# Mutating a nanobody against the thioesterase YigI

The target is YigI, a medium/long-chain acyl-CoA thioesterase from Bacillales. The site spans several β-strands and an adjoining acidic loop, mixing hydrophobic and charged side chains.

Target sequence: MFIQQPFDEFLGFQYVRTNEKEIKVTLPIKDLFLNSVGVVHGGVISSLADVAMCNTIQTDVCGVQKVVTVDLKVTFLKGAKGKNLVACAELIKSGRTLTHVDCFIYDDNEILVAKANGVYANY

Starting nanobody (VHH, 119 residues): DVQLVESGGGLVQAGGSLRLSCAASGFTFKDHNMYWGRQAPGKGREWVSGIRPDGGRTYYADSVKGRFTISRDNAKNTLYLQMNNLKPEDTALYYCARERIPSPGEYYWGQGTQVTVSS

Backbone model:
Amino acid sequence: MFIQQPFDEFLGFQYVRTNEKEIKVTLPIKDLFLNSVGVVHGGVISSLADVAMCNTIQTDVCGVQKVVTVDLKVTFLKGAKGKNLVACAELIKSGRTLTHVDCFIYDDNEILVAKANGVYANY
Amino acid sequence: DVQLVESGGGLVQAGGSLRLSCAASGFTFKDHNMYWGRQAPGKGREWVSGIRPDGGRTYYADSVKGRFTISRDNAKNTLYLQMNNLKPEDTALYYCARERIPSPGEYYWGQGTQVTVSS
Repeated sequence: MFIQQPFDEFLGFQYVRTNEKEIKVTLPIKDLFLNSVGVVHGGVISSLADVAMCNTIQTDVCGVQKVVTVDLKVTFLKGAKGKNLVACAELIKSGRTLTHVDCFIYDDNEILVAKANGVYANY
Repeated sequence: DVQLVESGGGLVQAGGSLRLSCAASGFTFKDHNMYWGRQAPGKGREWVSGIRPDGGRTYYADSVKGRFTISRDNAKNTLYLQMNNLKPEDTALYYCARERIPSPGEYYWGQGTQVTVSS
């Protein structure tokens, strides 16, 4: 499992690739991530979704991804709380220049709290 | 508690058809990927098919492509497997499954329904 960026290390993401097209990323929920009503900030959830979807794309032998985020859409379905969030990302379509990915984010009780889709450009 | 209860298995002659059902409870069915697996006598469990929550994509093992069709009815919390042109090698205990989210590679499994295909 690779640490992708210093911000991802700060958030404490834990990565598991389950197959060629699917990855799970776990966010341990910290008090710093909560808003005033005790749910995870939408920006943190969006970062989790983006990292999970981007990581569905294979790295080279040096661990380098050759993609950039072009579009990120996150739909927040329920307030996210508890000890962990788990983002389950699936690569949907890898075109010549663009890769499309979906993601579902669940809480500790396996409740869907957000869903996302992303578009990534190859370079 | 997550519960998965399979039904619709039975004895059928080669070339025949069966439709399996899986009644799901204890979770929000429409929000999860669902799978069929099977285990033939003396063999390990293998994946047969999978389906995404809504408007989803389907997956099939090569050995069943073109013969089996996975579907779901989210209003009834029910997963289906239509099995056509059955062969003796399809004889197995068929399981409904859902992935455990915190534990990669772990699944909730039903008790299974037996399918026996005679020649």

Numbering is sequential along each chain and follows no antibody scheme. All structures and binding effects described here are computed rather than measured.

At the start, the binder's CDR1 lies against target Y106, E110 and L112, while CDR2 meets target E90 and F104. CDR3 stretches from target V16 and K24 to E110. Each trial modifies the best design so far, called the reference.

## 1. P102L

The P102L variant's affinity probably rises above that of the starting design. In CDR3, proline rests on target E110, whereas leucine rests on target D108. A longer side chain and freer backbone may fit the acidic loop better, even though binder E99 now sits near the like charge of target E22. P102L enters the reference.

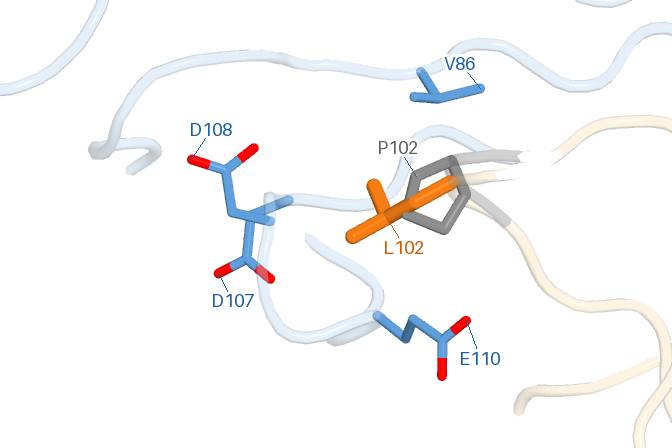
P102L, with the old side chain gray, the new one orange, and target V86, D107, D108 and E110 blue. The close-ups each come from a single predicted structure, whose polar contacts are dashed; the text counts only contacts that most of the models share.

## 2. I101V

As long as I101V is included, the binder is expected to underperform the reference. Like isoleucine, valine at this CDR3 position touches target V86, Y106 and E110 and hydrogen-bonds to E110 through its backbone. Binder L102 even gains contact with target E110. The contacts do not explain the decline, though valine may fill the space less completely. I101 stays.

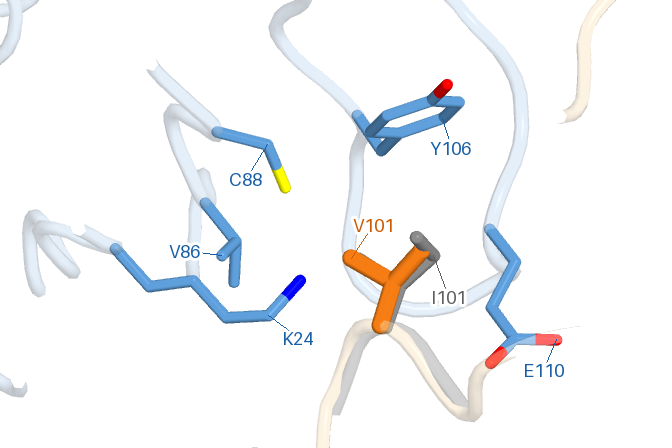
I101V among target K24, V86, C88, Y106 and E110.

## 3. R52Y, Y59F and R100Y

With R52Y, Y59F and R100Y, the binder ends up binding far worse in the prediction. In the reference, binder R52 forms salt bridges with target E22 and E90, binder Y59 hydrogen-bonds to E90, and binder R100 only grazes target E110. The variant cannot be placed reliably. Losing both the charge and the hydroxyl that engage E90 may matter, but no single mutation can be blamed. None is kept.

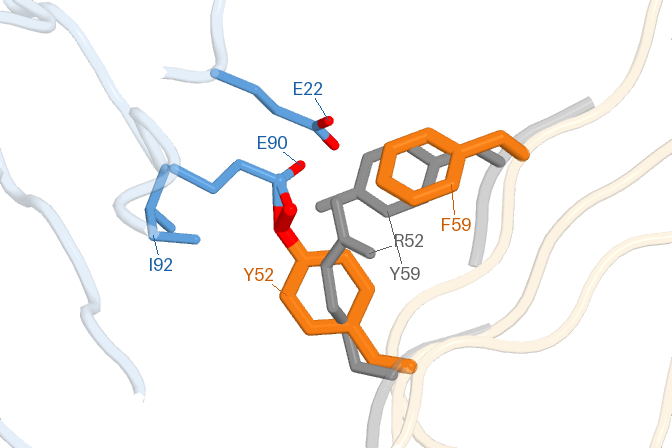
R52Y and Y59F near target E22, E90 and I92.

## 4. H32K

H32K likely makes the nanobody a much looser binder than the reference. The CDR1 histidine lies against target Y106 and E110 and hydrogen-bonds to the E110 backbone, while lysine yields no dependable complex. A flexible chain presumably cannot replace the compact ring, however suitable a positive charge looks beside an acidic loop. H32 stays.

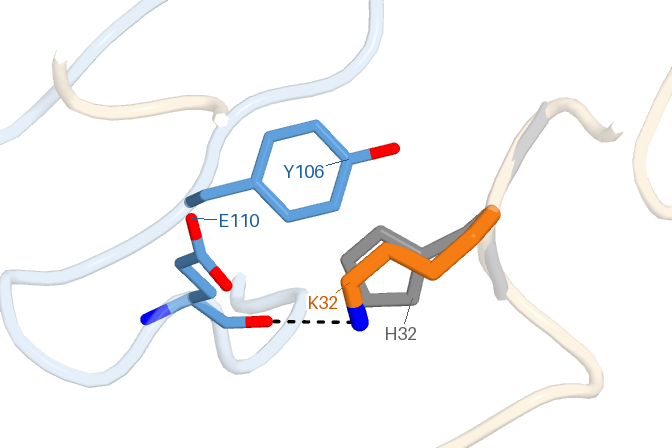
H32K beside target Y106 and E110.

## 5. D31W

Should the binder carry D31W, its predicted affinity falls steeply. The CDR1 aspartate touches target L112, and its backbone hydrogen-bonds to target Y106. With tryptophan, the binding mode is uncertain. The large indole may crowd a spot where the backbone needs to approach closely. D31 stays.

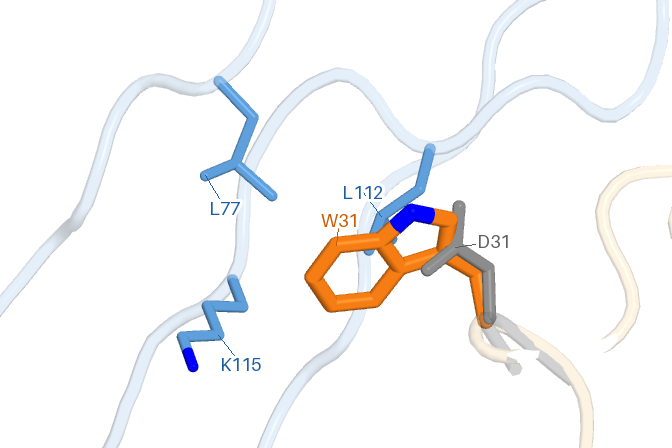
D31W with target L77, L112 and K115.

## 6. I101N

The I101N variant's affinity probably sinks far below that of the reference. Isoleucine covers target V86 and Y106, and no reliable arrangement emerges with asparagine. Burying a polar amide on this surface is probably costly. Together with the milder loss for valine, this suggests that both hydrophobicity and size matter, and I101 stays.

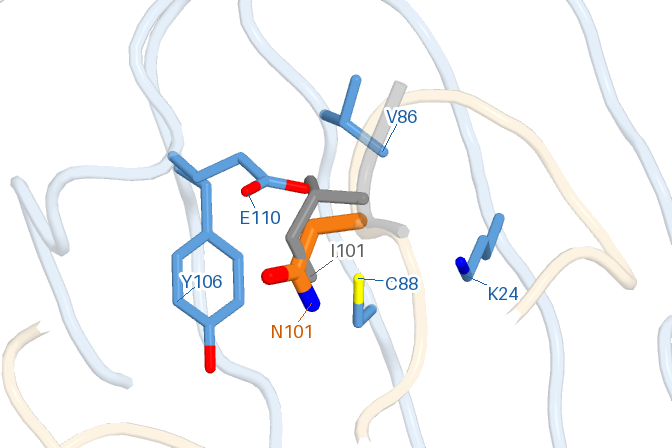
I101N among target K24, V86, C88, Y106 and E110.

## 7. E99Y

As long as E99Y is included, the binder is predicted to fall well short of the reference. In CDR3, E99 forms a salt bridge with target K24 while sitting near target E22. Tyrosine removes the possible repulsion, but also gives up the bridge and adds bulk. Either cost could dominate, and there is no trustworthy structure to tell them apart. E99 stays.

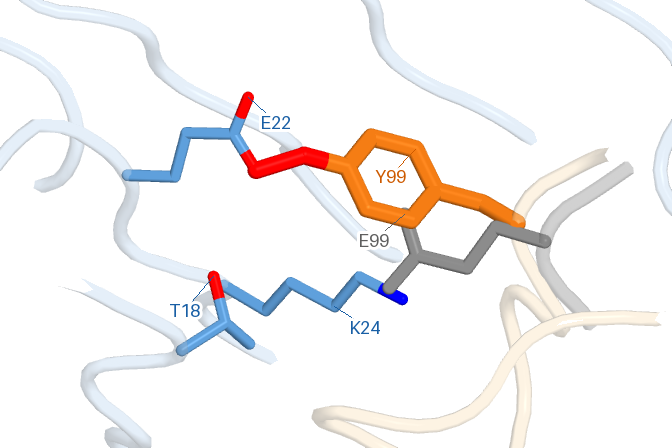
E99Y near target T18, E22 and K24.

## 8. R52Q

As for R52Q, the binder ends up with far better predicted binding. The CDR2 arginine's salt bridges to target E22 and E90 give way to glutamine hydrogen bonds with target E90 and D102, plus contact with target F104. Binder N33 gains a hydrogen bond to E90, while binder Y108 stops packing against target E110.

The shorter, neutral amide seems to fit this acidic patch better than a complementary charge does. R52Q joins the reference.

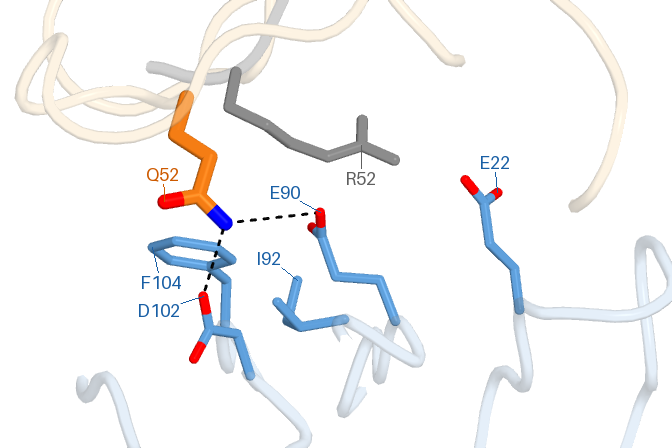
R52Q with target E22, E90, I92, D102 and F104.

## 9. D54S

D54S likely leaves binding neither tighter nor looser than in the reference. The CDR2 aspartate forms a salt bridge with target K115, whereas serine makes no lasting contact. The bridge appears to add little, perhaps because pairing the charges barely repays their lost hydration. The reference keeps D54.

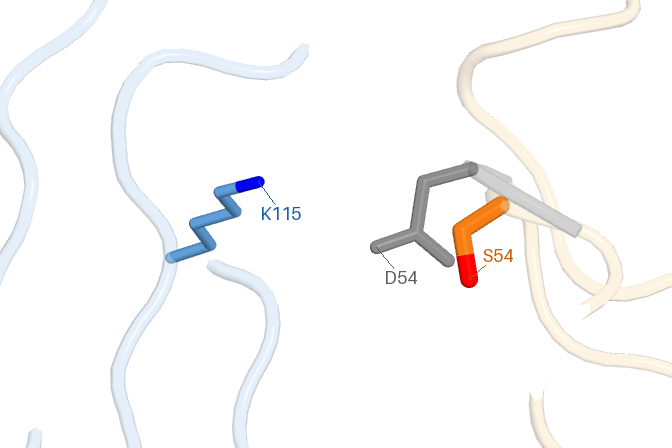
D54S opposite target K115.

## 10. H32F, I101L and L102T

Should the binder carry H32F, I101L and L102T, its affinity is expected to drop sharply. No convincing complex remains to inspect. Phenylalanine cannot make histidine's hydrogen bond to the target E110 backbone, leucine changes the shape presented to target V86, C88 and Y106, and threonine shortens the side chain at target D108. Any of these could contribute, and all are discarded.

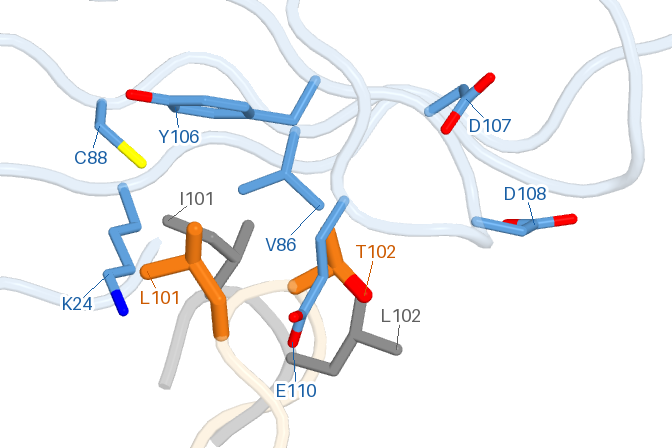
I101L and L102T near target V86, C88, Y106, D108 and E110.

## 11. Q52H, R98K and L102F

With Q52H, R98K and L102F, affinity probably sinks below that of the reference. Lysine preserves the salt bridge to target E110, and phenylalanine spreads from target D108 onto V86, D107 and E110. Histidine still hydrogen-bonds to target E90 but only rests against target D102, and binder N33 loses its bond to E90. The thinner polar network may outweigh the added packing, although the mutations are not separated. The reference stands.

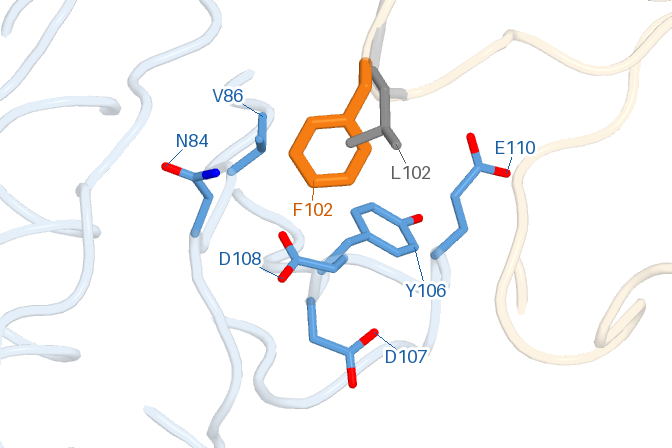
L102F with target N84, V86, Y106, D107, D108 and E110.

## 12. K30S, P53L and E106G

As long as K30S, P53L and E106G are included together, the binder is predicted to outbind the reference. Leucine in CDR2 keeps proline's contact with target F104 and also reaches target L112. Binder D31 gains a hydrogen bond to the L112 backbone, and binder L102 adds contact with target E110.

Binder positions 30 and 106 make no persistent contact before or after. Wider hydrophobic coverage by leucine is a plausible explanation, but indirect effects of the other mutations cannot be excluded. All three are carried forward.

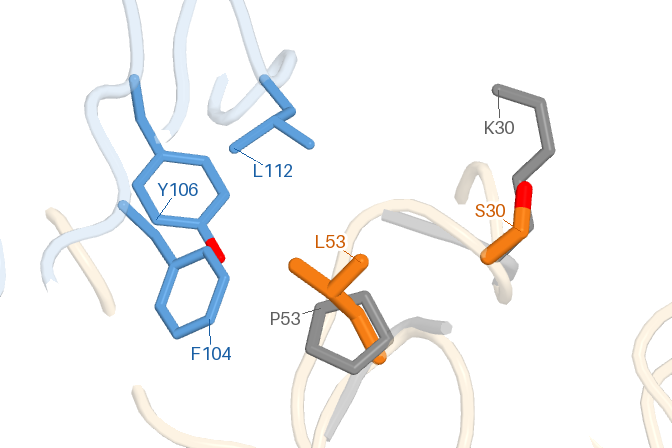
P53L and K30S with target F104, Y106 and L112.

## 13. R98N

With R98N, the binder ends up binding far worse in the model. Arginine at the base of CDR3 forms a salt bridge with target E110, and the asparagine variant has no well-defined placement. Being short and neutral, asparagine probably cannot hold this glutamate, around which much of the interface gathers. R98 stays.

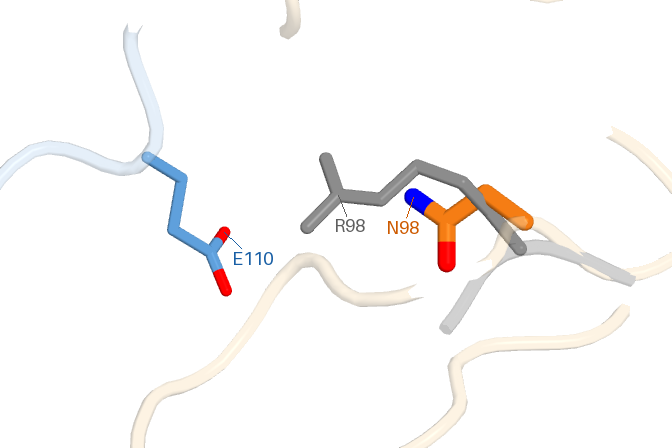
R98N near target E110, with the variant laid onto the reference pose.

## 14. D54T, R57Q and E99L

Combining D54T, R57Q and E99L likely makes a looser binder than the reference. The mutations remove salt bridges to target K115, D102 and K24, respectively, and glutamine only brushes target I92, where arginine packs.

Leucine settles against target K24 and C88, and the CDR3 backbone gains hydrogen bonds to K24. However, binder P104 leaves target V16 and K24, and binder Y108 loses its hydrogen bond to target E110. The neutral result for D54S points tentatively toward the other two mutations. None is kept.

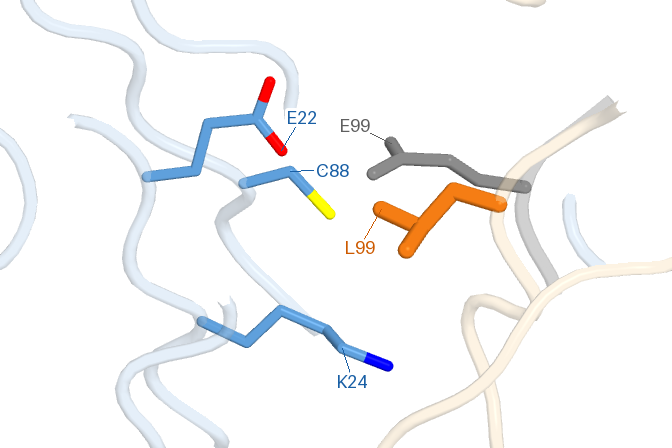
E99L beside target E22, K24 and C88.

## 15. E99D, I101V and L102T

Should the binder carry E99D, I101V and L102T, its computed affinity falls. Aspartate keeps the bridge to target K24 while avoiding target E22, and the CDR3 backbone gains bonds to K24. But valine loses target C88, threonine hardly reaches target D108 and E110, and binder D31 and L53 lose contacts with target L112. Reduced packing may outweigh the better charge arrangement, consistent with I101V alone. The reference is unchanged.

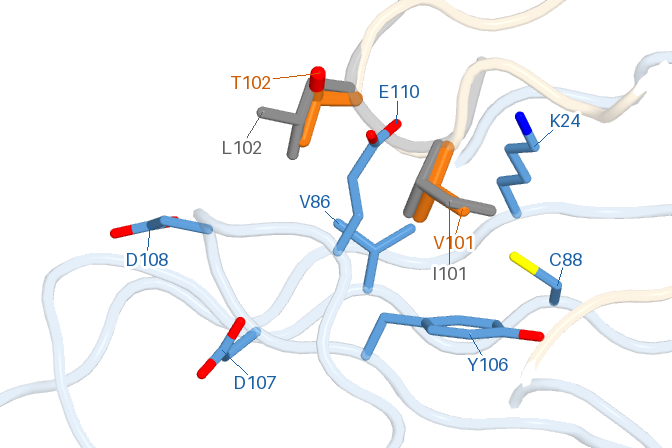
I101V and L102T near target K24, V86, C88, D108 and E110.

## 16. I101V, P104M and G105R

The affinity of the I101V, P104M and G105R variant probably drops below that of the reference. Valine loses target V86, and methionine keeps target V16 but not proline's packing against target K24. Where glycine skims target T18, arginine hydrogen-bonds to the backbone of target R17. New CDR3 backbone bonds to K24 again accompany a decline. Since I101V is unfavorable alone, the effects of its companions remain open. All are dropped.

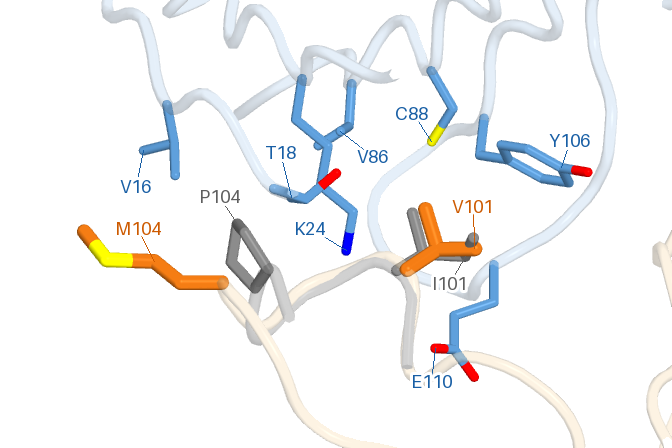
I101V and P104M with target V16, T18, K24, V86, C88 and Y106.

## 17. Q52A

As long as Q52A is included, the binder is expected to trail the reference. Alanine gives up glutamine's hydrogen bonds to target E90 and D102 and its contact with target F104, while binder L53 slips off target L112. Gains elsewhere, including a salt bridge from binder R57 to E90, apparently do not compensate. This suggests that glutamine contributes something beyond the removal of arginine. Q52 stays.

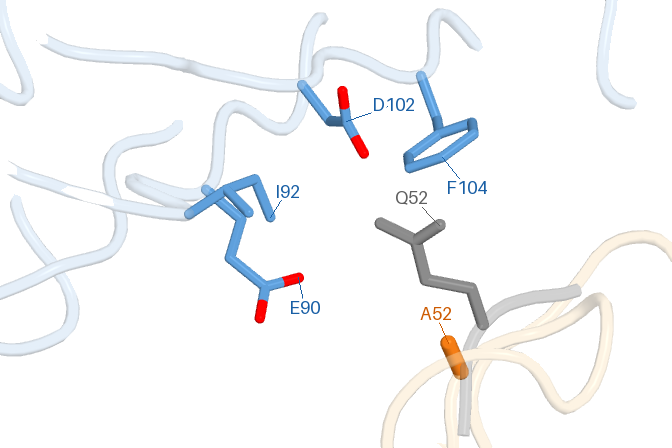
Q52A with target E90, I92, D102 and F104.

## The resulting design

The best design is the reference from trial 12, carrying K30S, R52Q, P53L, P102L and E106G. It is predicted to bind far better than the start, and its interface is modelled with confidence.

Final sequence: DVQLVESGGGLVQAGGSLRLSCAASGFTFSDHNMYWGRQAPGKGREWVSGIQLDGGRTYYADSVKGRFTISRDNAKNTLYLQMNNLKPEDTALYYCARERILSPGGYYWGQGTQVTVSS

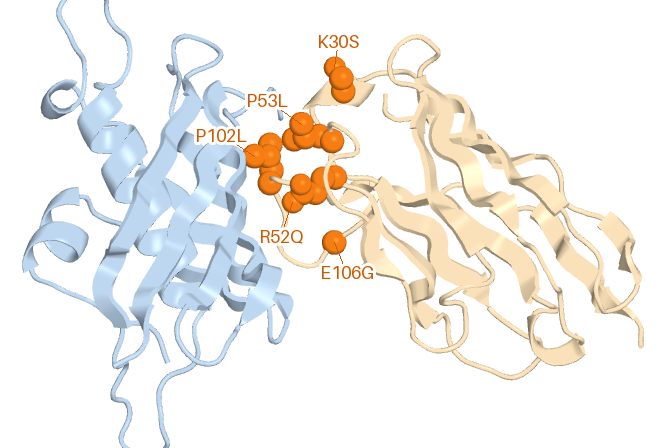
The final complex, with the target pale blue, the binder pale orange and side chains that differ from the start as orange spheres.

## What YigI wants from a binder

Around target Y106 and E110, the predictions favor a closely fitted set of binder residues: compact D31, the hydrogen-bonding ring of H32, positively charged R98 and hydrophobic I101. Leucine is preferred to proline at binder position 102, beside target D108.

At target E90 and D102, they favor glutamine at binder position 52 over arginine or alanine, surrounded by polar contacts from binder N33, R57 and Y59. Binder L53 appears to suit target F104 and L112, although it is tested only in combination. An acidic residue at binder position 99 seems useful opposite target K24, whereas the bridge to target K115 looks dispensable.

The predictions argue against tryptophan at binder position 31, lysine at 32, a short neutral residue at 98, a bulky aromatic at 99, and smaller or polar residues at 101. They also disfavor combinations that add contacts elsewhere while thinning the packing of binder I101 or the hydrogen bonds around binder Q52.